# Mutating a minibinder against a Pseudomonas antibiotic biosynthesis monooxygenase

The target is an antibiotic biosynthesis monooxygenase from Pseudomonas.

Target sequence: MIIPSAYCSTDADQPETPTHFALLIDIEVAPAQQPDIAERLGRYLEQLRELFHQAPGYLGAELRASEDGRHLLGCVHWRSREDWETTWDCGATRSELFSDSLLRLGARSIHFDSFLVAERLA

Starting binder: HLSEEELEEIRRLRRKLEAIKRFMQRQDISGQILAMEIEDAIEDLSQGPDYRETYERAARVSKEYAEEHGIELDEEIEEILR

Predicted starting complex, target first:
Amino acid sequence: MIIPSAYCSTDADQPETPTHFALLIDIEVAPAQQPDIAERLGRYLEQLRELFHQAPGYLGAELRASEDGRHLLGCVHWRSREDWETTWDCGATRSELFSDSLLRLGARSIHFDSFLVAERLA
Amino acid sequence: HLSEEELEEIRRLRRKLEAIKRFMQRQDISGQILAMEIEDAIEDLSQGPDYRETYERAARVSKEYAEEHGIELDEEIEEILR
Repeated sequence: MIIPSAYCSTDADQPETPTHFALLIDIEVAPAQQPDIAERLGRYLEQLRELFHQAPGYLGAELRASEDGRHLLGCVHWRSREDWETTWDCGATRSELFSDSLLRLGARSIHFDSFLVAERLA
Repeated sequence: HLSEEELEEIRRLRRKLEAIKRFMQRQDISGQILAMEIEDAIEDLSQGPDYRETYERAARVSKEYAEEHGIELDEEIEEILR
């Protein structure tokens, strides 16, 4: 699913994507490690997709690598924060083991953040 | 470079983490996510001399998860996590 893709419209003939919740995983890396860390993050996101196939409110995920080789951005989209909290939020556990694995591959920092996605404009 | 004794210890710790992983796979979806992350820890066990720290972290996180979610541990898992 493309985020922020079209949703059902409230004012127009065309569907528009409603506001939804996104979890961001921003990973600072050195260019030399970006491919290996991208592979590990990509596997993790794929495994999450398999678990979430029937989970209520899962909308999709994507992984982006910066052109300068210094960042990876994973993004996981949910219909609402509540759906994410019900399904994925393991408290302290989800970030510590995952973060340790990436730091061993050479990640320099890992930052989790959350957003409400208002509209897909670019 | 790991010694033979260290490699044997890693095998023992791996078996413990695999047991914890299987237990968590039988829980709800949040436990299944933890099982995925335990699999990452299992993969990491042999990647350096700090394998004990990798094990201890995964074991501690698993214990904390069970306490946080009110999950009753079976006898095997309780022994591993003591």

All structures and changes in binding described here are computational predictions, not laboratory measurements.

## Round 1: T54->L

T54->L, in the binder's third helix, gives a better predicted binder and becomes the parent. Threonine hydrogen-bonds to target R104, whereas leucine lies against it, probably making use of the arginine's long aliphatic stem. Binder D40 also gains a salt bridge to target R43, so the benefit may not be purely local.

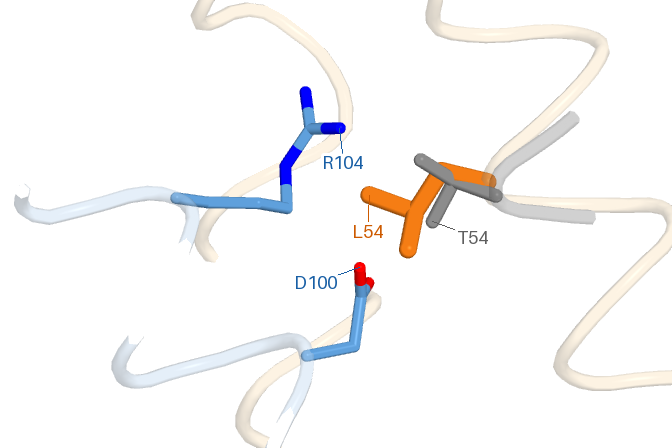
T54->L beside target D100 and R104, with the old side chain gray, the new one orange and target residues blue. Each close-up shows one of several predicted models, with close polar atoms joined by dashes; the text goes by what most predictions agree on, which may be fewer bonds.

## Round 2: I29->M, D40->N, R57->N, E64->D

Together, I29->M, D40->N, R57->N and E64->D make a poorer predicted binder. The asparagines give up salt bridges, from binder position 40 to target R43 and from 57 to target E96 and D100, and put little in their place. Binder M29 keeps the isoleucine's contacts, which makes the asparagines the likelier cause.

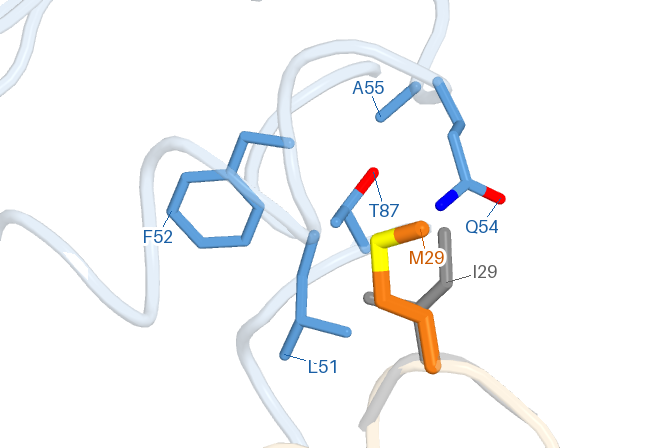
I29->M among target L51, F52, A55 and T87.

## Round 3: S30->Y, E37->R, Y65->A, E68->K

With S30->Y, E37->R, Y65->A and E68->K, the design is a far poorer predicted binder. It cannot be placed reliably on the target. In the parent, binder E37 hydrogen-bonds to target Y44 and rests against L97 and F98. Arginine may fit badly there, close to target R94, though any of the mutations could contribute.

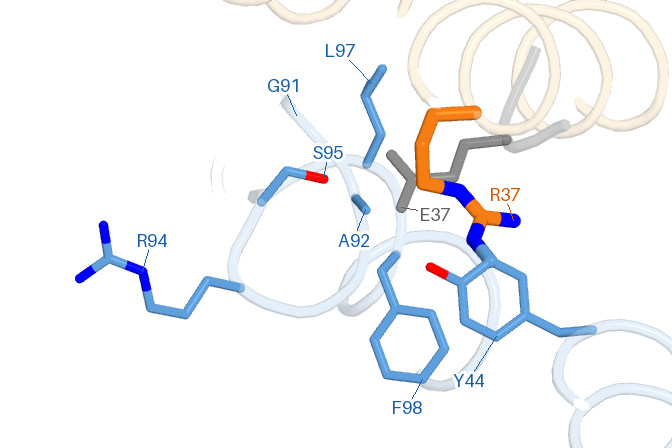
E37->R near target Y44, R94, L97 and F98.

## Round 4: I29->V, E37->K, E43->D, E68->R

The combination of I29->V, E37->K, E43->D and E68->R is a much poorer predicted binder. Along the binder's second helix, V29 no longer reaches target F52, K37 lacks the hydrogen bond to target Y44, and D43 falls short of target R43. A new salt bridge from binder R68 to target D89 apparently cannot compensate.

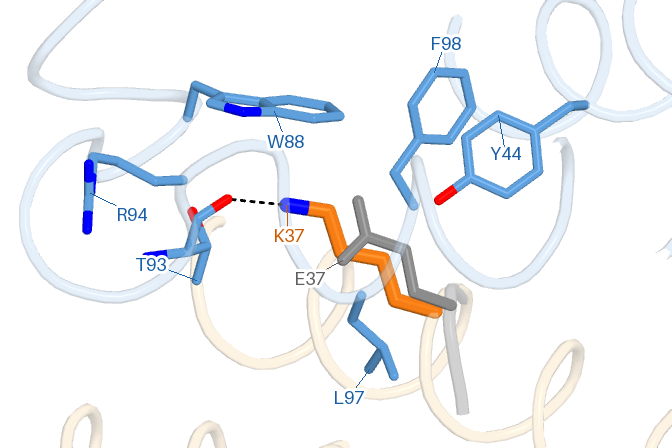
E37->K with target Y44, W88, L97 and F98.

## Round 5: R60->I, E64->A

R60->I and E64->A, both in the third helix, yield a far poorer predicted binder. Binder E64 only grazes target T93, but R60 forms a salt bridge with target E96 that isoleucine cannot replace. Losing that charge pair is the more plausible explanation.

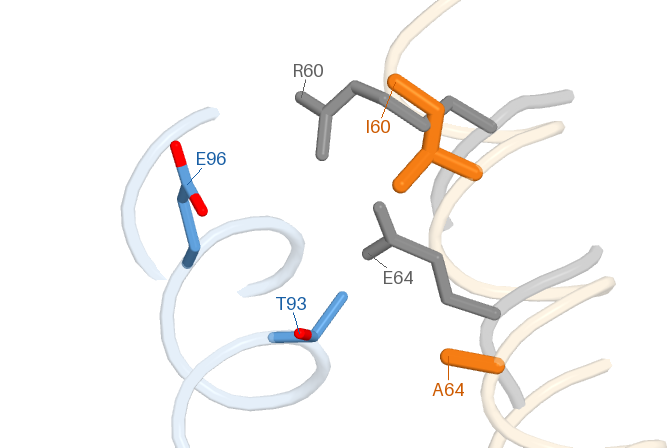
R60->I and E64->A opposite target T93 and E96.

## Round 6: E37->H

On its own, E37->H makes a poorer predicted binder. Histidine preserves the hydrogen bond to target Y44 and the packing against L97 and F98, so the local contacts do not explain the result. The losses lie elsewhere, between binder S30 and target R94 and between binder D40 and target R43.

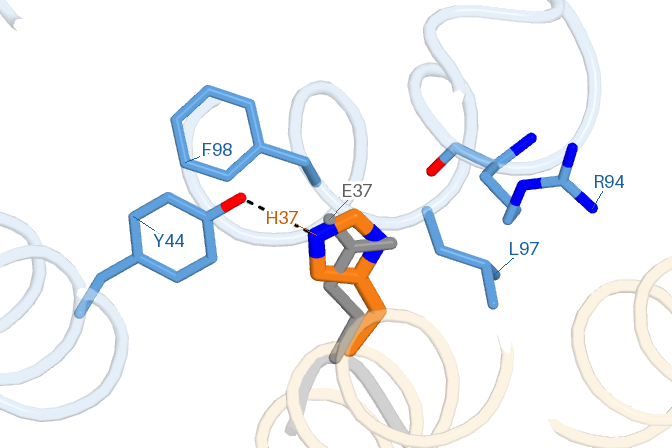
E37->H beside target Y44, R94, L97 and F98.

## Round 7: M36->L, R57->L

Pairing M36->L with R57->L produces a better predicted binder, and both mutations carry forward. Binder L36 covers the same target residues as methionine: Y44, Q47, L48 and L51. Binder L57 sacrifices the salt bridges but still lies against target E96, L97 and D100, and it removes a positive charge near target R104. The asparagine of round 2 loses that packing, which suggests that position 57 needs nonpolar bulk more than charge.

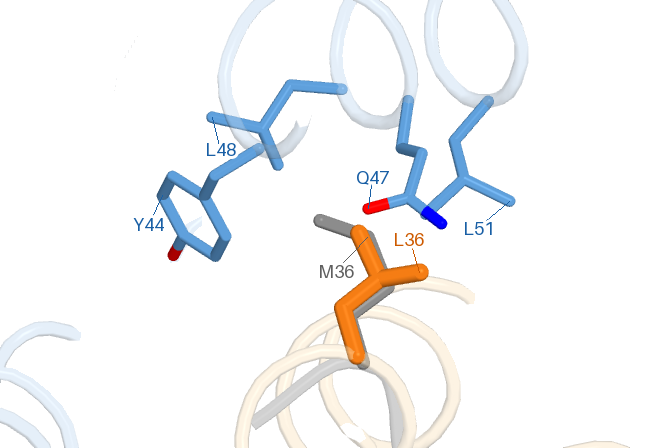
M36->L against target Y44, Q47, L48 and L51.

## Round 8: I33->V, E37->H, D40->M, D44->L

The design carrying I33->V, E37->H, D40->M and D44->L is a better predicted binder and takes over as parent. The binder's aspartates trade salt bridges for packing, with M40 on target F98 and S101, and L44 on target S101, R104 and L105. Binder V33 stays against target L48, F52 and W88, while H37 keeps the bond to target Y44 and adds contact with W88.

Covering more nonpolar surface is a reasonable explanation. Since E37->H alone is unfavorable in round 6, histidine either suits its new surroundings or is carried by the other mutations.

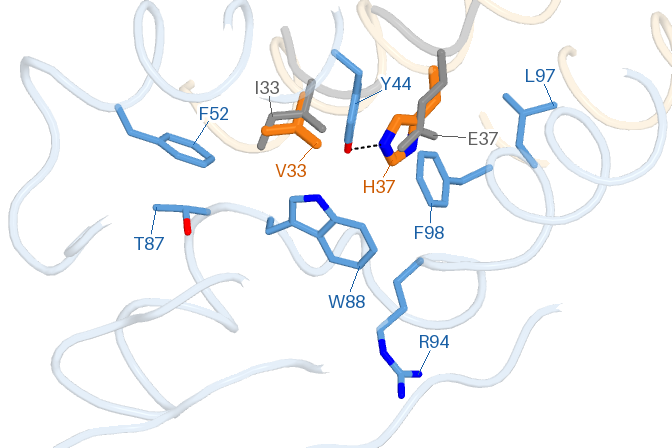
I33->V and E37->H among target Y44, F52, W88, L97 and F98.

## Round 9: E39->D, A41->P

E39->D with A41->P leaves a poorer predicted binder. The shorter aspartate loses the hydrogen bond to target Q47. Proline contacts target L97 but lacks the backbone NH that a helix relies on, and distortion could explain why binder I29 and V33 come away from target F52.

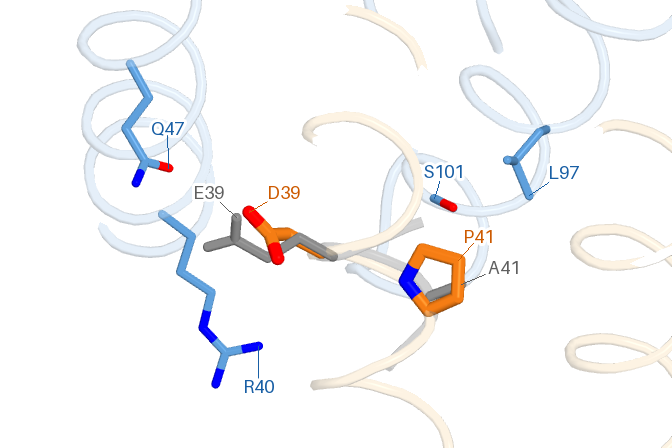
A41->P and E39->D near target R40, Q47, L97 and S101.

## Round 10: E64->L

After E64->L, the design is neither a better nor a poorer predicted binder, so the parent stays. Either side chain merely brushes target T93, which seems to leave leucine little surface to bury.

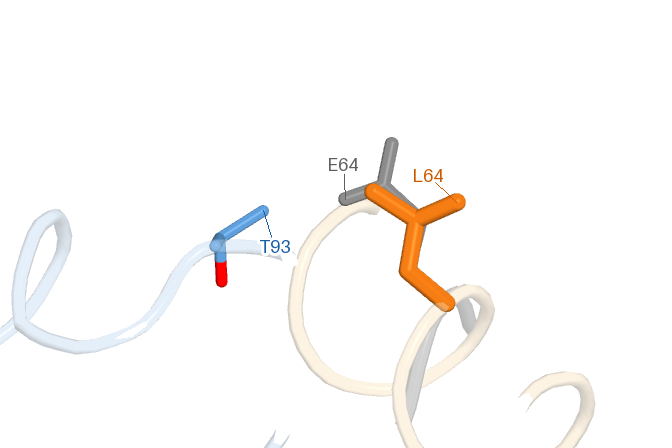
E64->L next to target T93.

## Round 11: L57->A, A58->K, V61->I, E68->A

L57->A, A58->K, V61->I and E68->A add up to a far poorer predicted binder. The alanines remove third-helix contacts, from position 57 to target E96, L97 and D100, and from 68 to the target loop at G91 and A92. The binder also loses hold of target F52. Binder K58 gains a salt bridge to target D100 and I61 reaches target L97, but these gains appear too small to cover the losses.

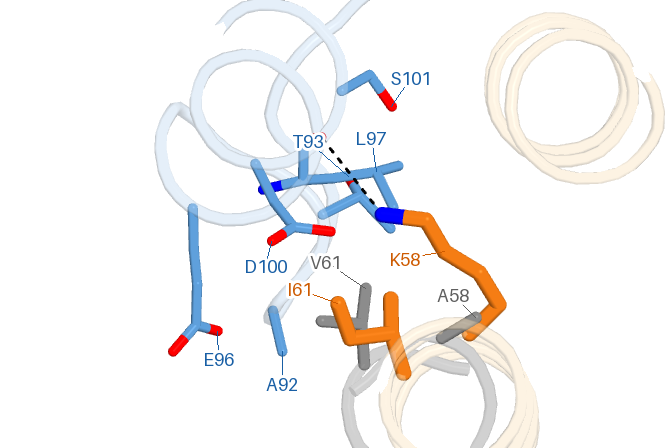
V61->I and A58->K facing target T93, E96, L97 and D100.

## Round 12: S30->A, L44->F

Introducing S30->A and L44->F gives a much poorer predicted binder. Binder A30 makes only glancing contact with target T87, and F44 keeps target R104 and L105 but loses S101. The ring may be too bulky to let the helix seat, since contacts with target F52 and Q47 also disappear, although the alanine could share responsibility.

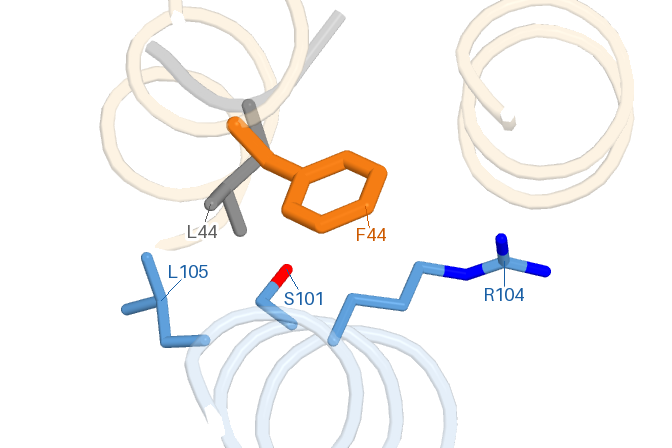
L44->F beside target S101, R104 and L105.

## Round 13: E53->S

E53->S results in a comparable predicted binder and is not kept. Serine hydrogen-bonds to target R104, which glutamate scarcely reaches. An added hydrogen bond need not pay, perhaps because water serves these polar groups just as well.

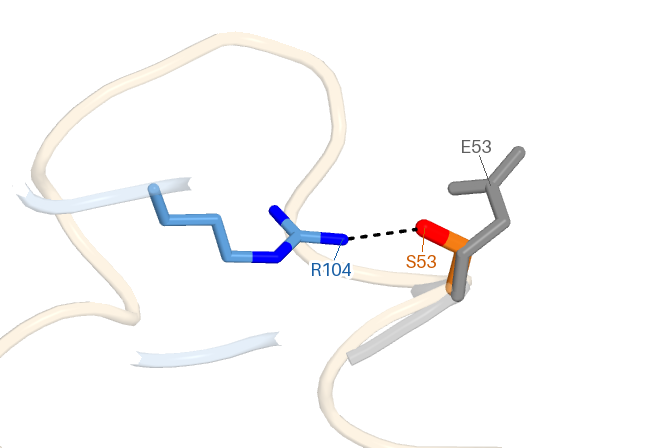
E53->S next to target R104.

## Round 14: E39->L

The single mutation E39->L makes a far poorer predicted binder. No dependable arrangement of the complex emerges. Leucine cannot reproduce the parent's hydrogen bond to target Q47, and taken with the aspartate of round 9, this suggests that binder position 39 needs both polarity and reach.

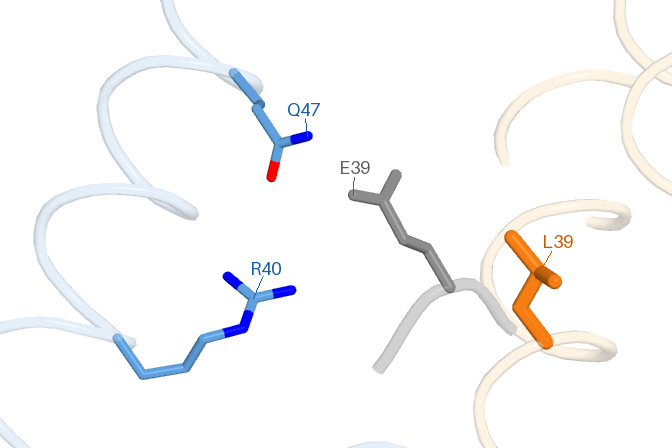
E39->L, overlaid on the parent's pose, near target R40 and Q47.

## Round 15: L36->M, A41->T, L54->Q, A58->F

Combining L36->M, A41->T, L54->Q and A58->F yields a much poorer predicted binder. Binder M36 lacks leucine's contact with target Y44, and I29 and V33 lose target F52. The larger side chains at binder positions 41 and 58 find no new partners and may crowd the helices, but no mutation's effect is isolated.

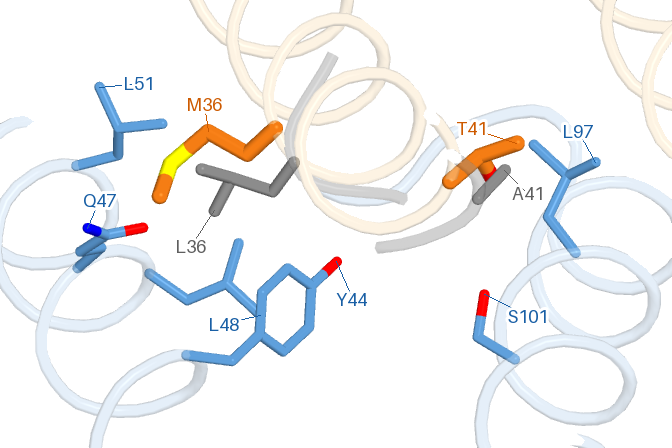
L36->M and A41->T with target Y44, Q47, L48, L51, L97 and S101.

## Round 16: I38->M, E39->A

With I38->M and E39->A, the result is a far poorer predicted binder. Its position on the target is uncertain. In the parent, I38 hardly meets target L97, while E39 bonds to target Q47. Losing the glutamate is the natural suspect after round 14, though methionine may also disturb the binder's own packing.

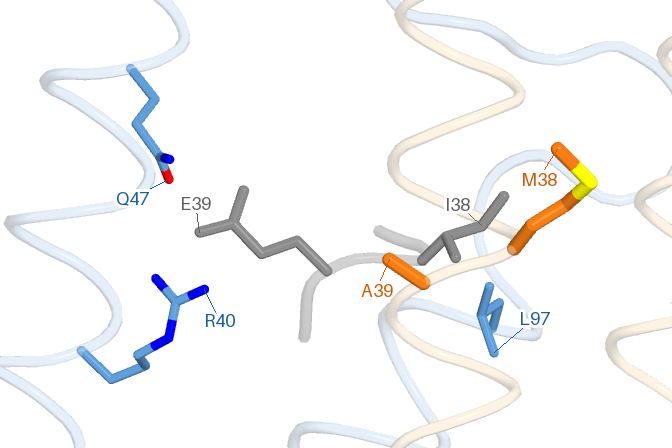
E39->A and I38->M, superimposed on the parent's pose, near target R40, Q47 and L97.

## Round 17: E39->N, E68->A

E39->N and E68->A together give a poorer predicted binder. Asparagine is polar but apparently too short to hold target Q47, and alanine gives up the contact with target G91 and the hydrogen bond to the A92 backbone. Once again, binder I29 and V33 part from target F52.

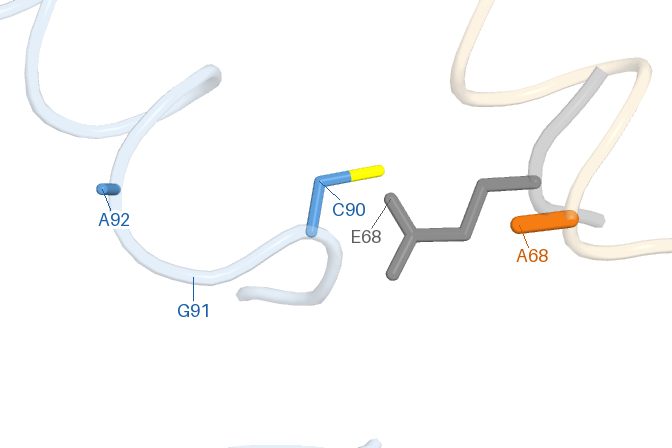
E68->A beside target C90, G91 and A92.

## Round 18: L34->F, I38->R, L44->Q, A58->R

The variant with L34->F, I38->R, L44->Q and A58->R is a much poorer predicted binder. It has no trustworthy bound structure to inspect. Judging from the parent, glutamine removes a hydrophobic partner for target L105, and the arginines put bulk and charge near target L97, either of which could be costly.

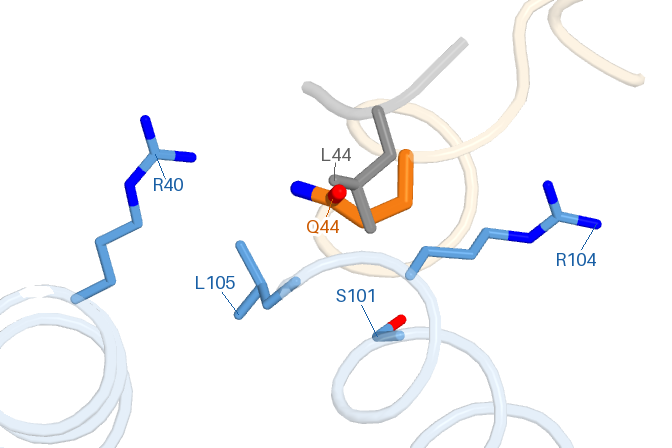
L44->Q near target R40, S101, R104 and L105.

## The resulting design

The best design overall comes from round 8 and is a far better predicted binder than the start, with a confidently modelled interface. It carries I33->V, M36->L, E37->H, D40->M, D44->L, T54->L and R57->L.

Final binder: HLSEEELEEIRRLRRKLEAIKRFMQRQDISGQVLALHIEMAIELLSQGPDYRELYELAARVSKEYAEEHGIELDEEIEEILR

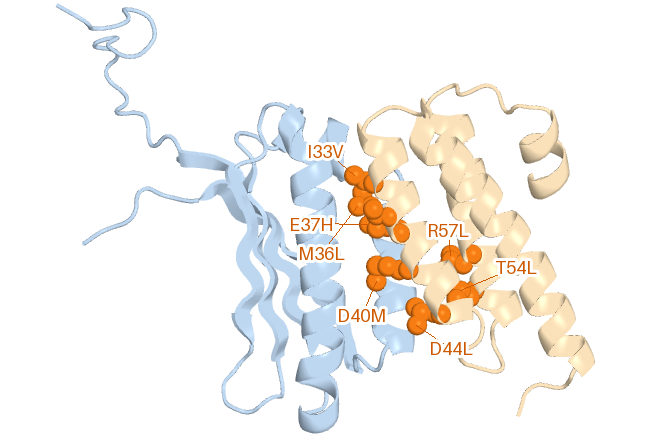
The whole final complex, with the target pale blue, the binder pale orange and side chains that differ from the start as orange spheres.

## What this target wants from a binder

The predictions favor a stripe of medium-sized hydrophobic side chains along the binder's second helix. I29, V33 and L36 cover the target patch around L48, L51, F52 and W88, while M40 and L44 extend to target F98 and L105. On the third helix, leucines at 54 and 57 lie against target R104 and the surface around L97. Of these substitutions, only T54->L shows a benefit in isolation.

Selected polar residues complete the modelled interface. The clearest preference is for glutamate at binder position 39, reaching target Q47. With less direct evidence, the predictions also favor a hydrogen-bonding partner for target Y44 at 37, arginine at 60 opposite target E96, and glutamate at 68 against the target's A92 backbone.

They disfavor a shorter or nonpolar residue at binder position 39. Judging from combined mutations, they also disfavor lysine or arginine at 37, proline at 41, an aromatic or polar replacement for L44, a small side chain at 57 and a bulky one at 58. Loss of contact with target F52 recurs among the poorer predicted binders, even when the mutations lie far away, so that contact is worth checking after any change.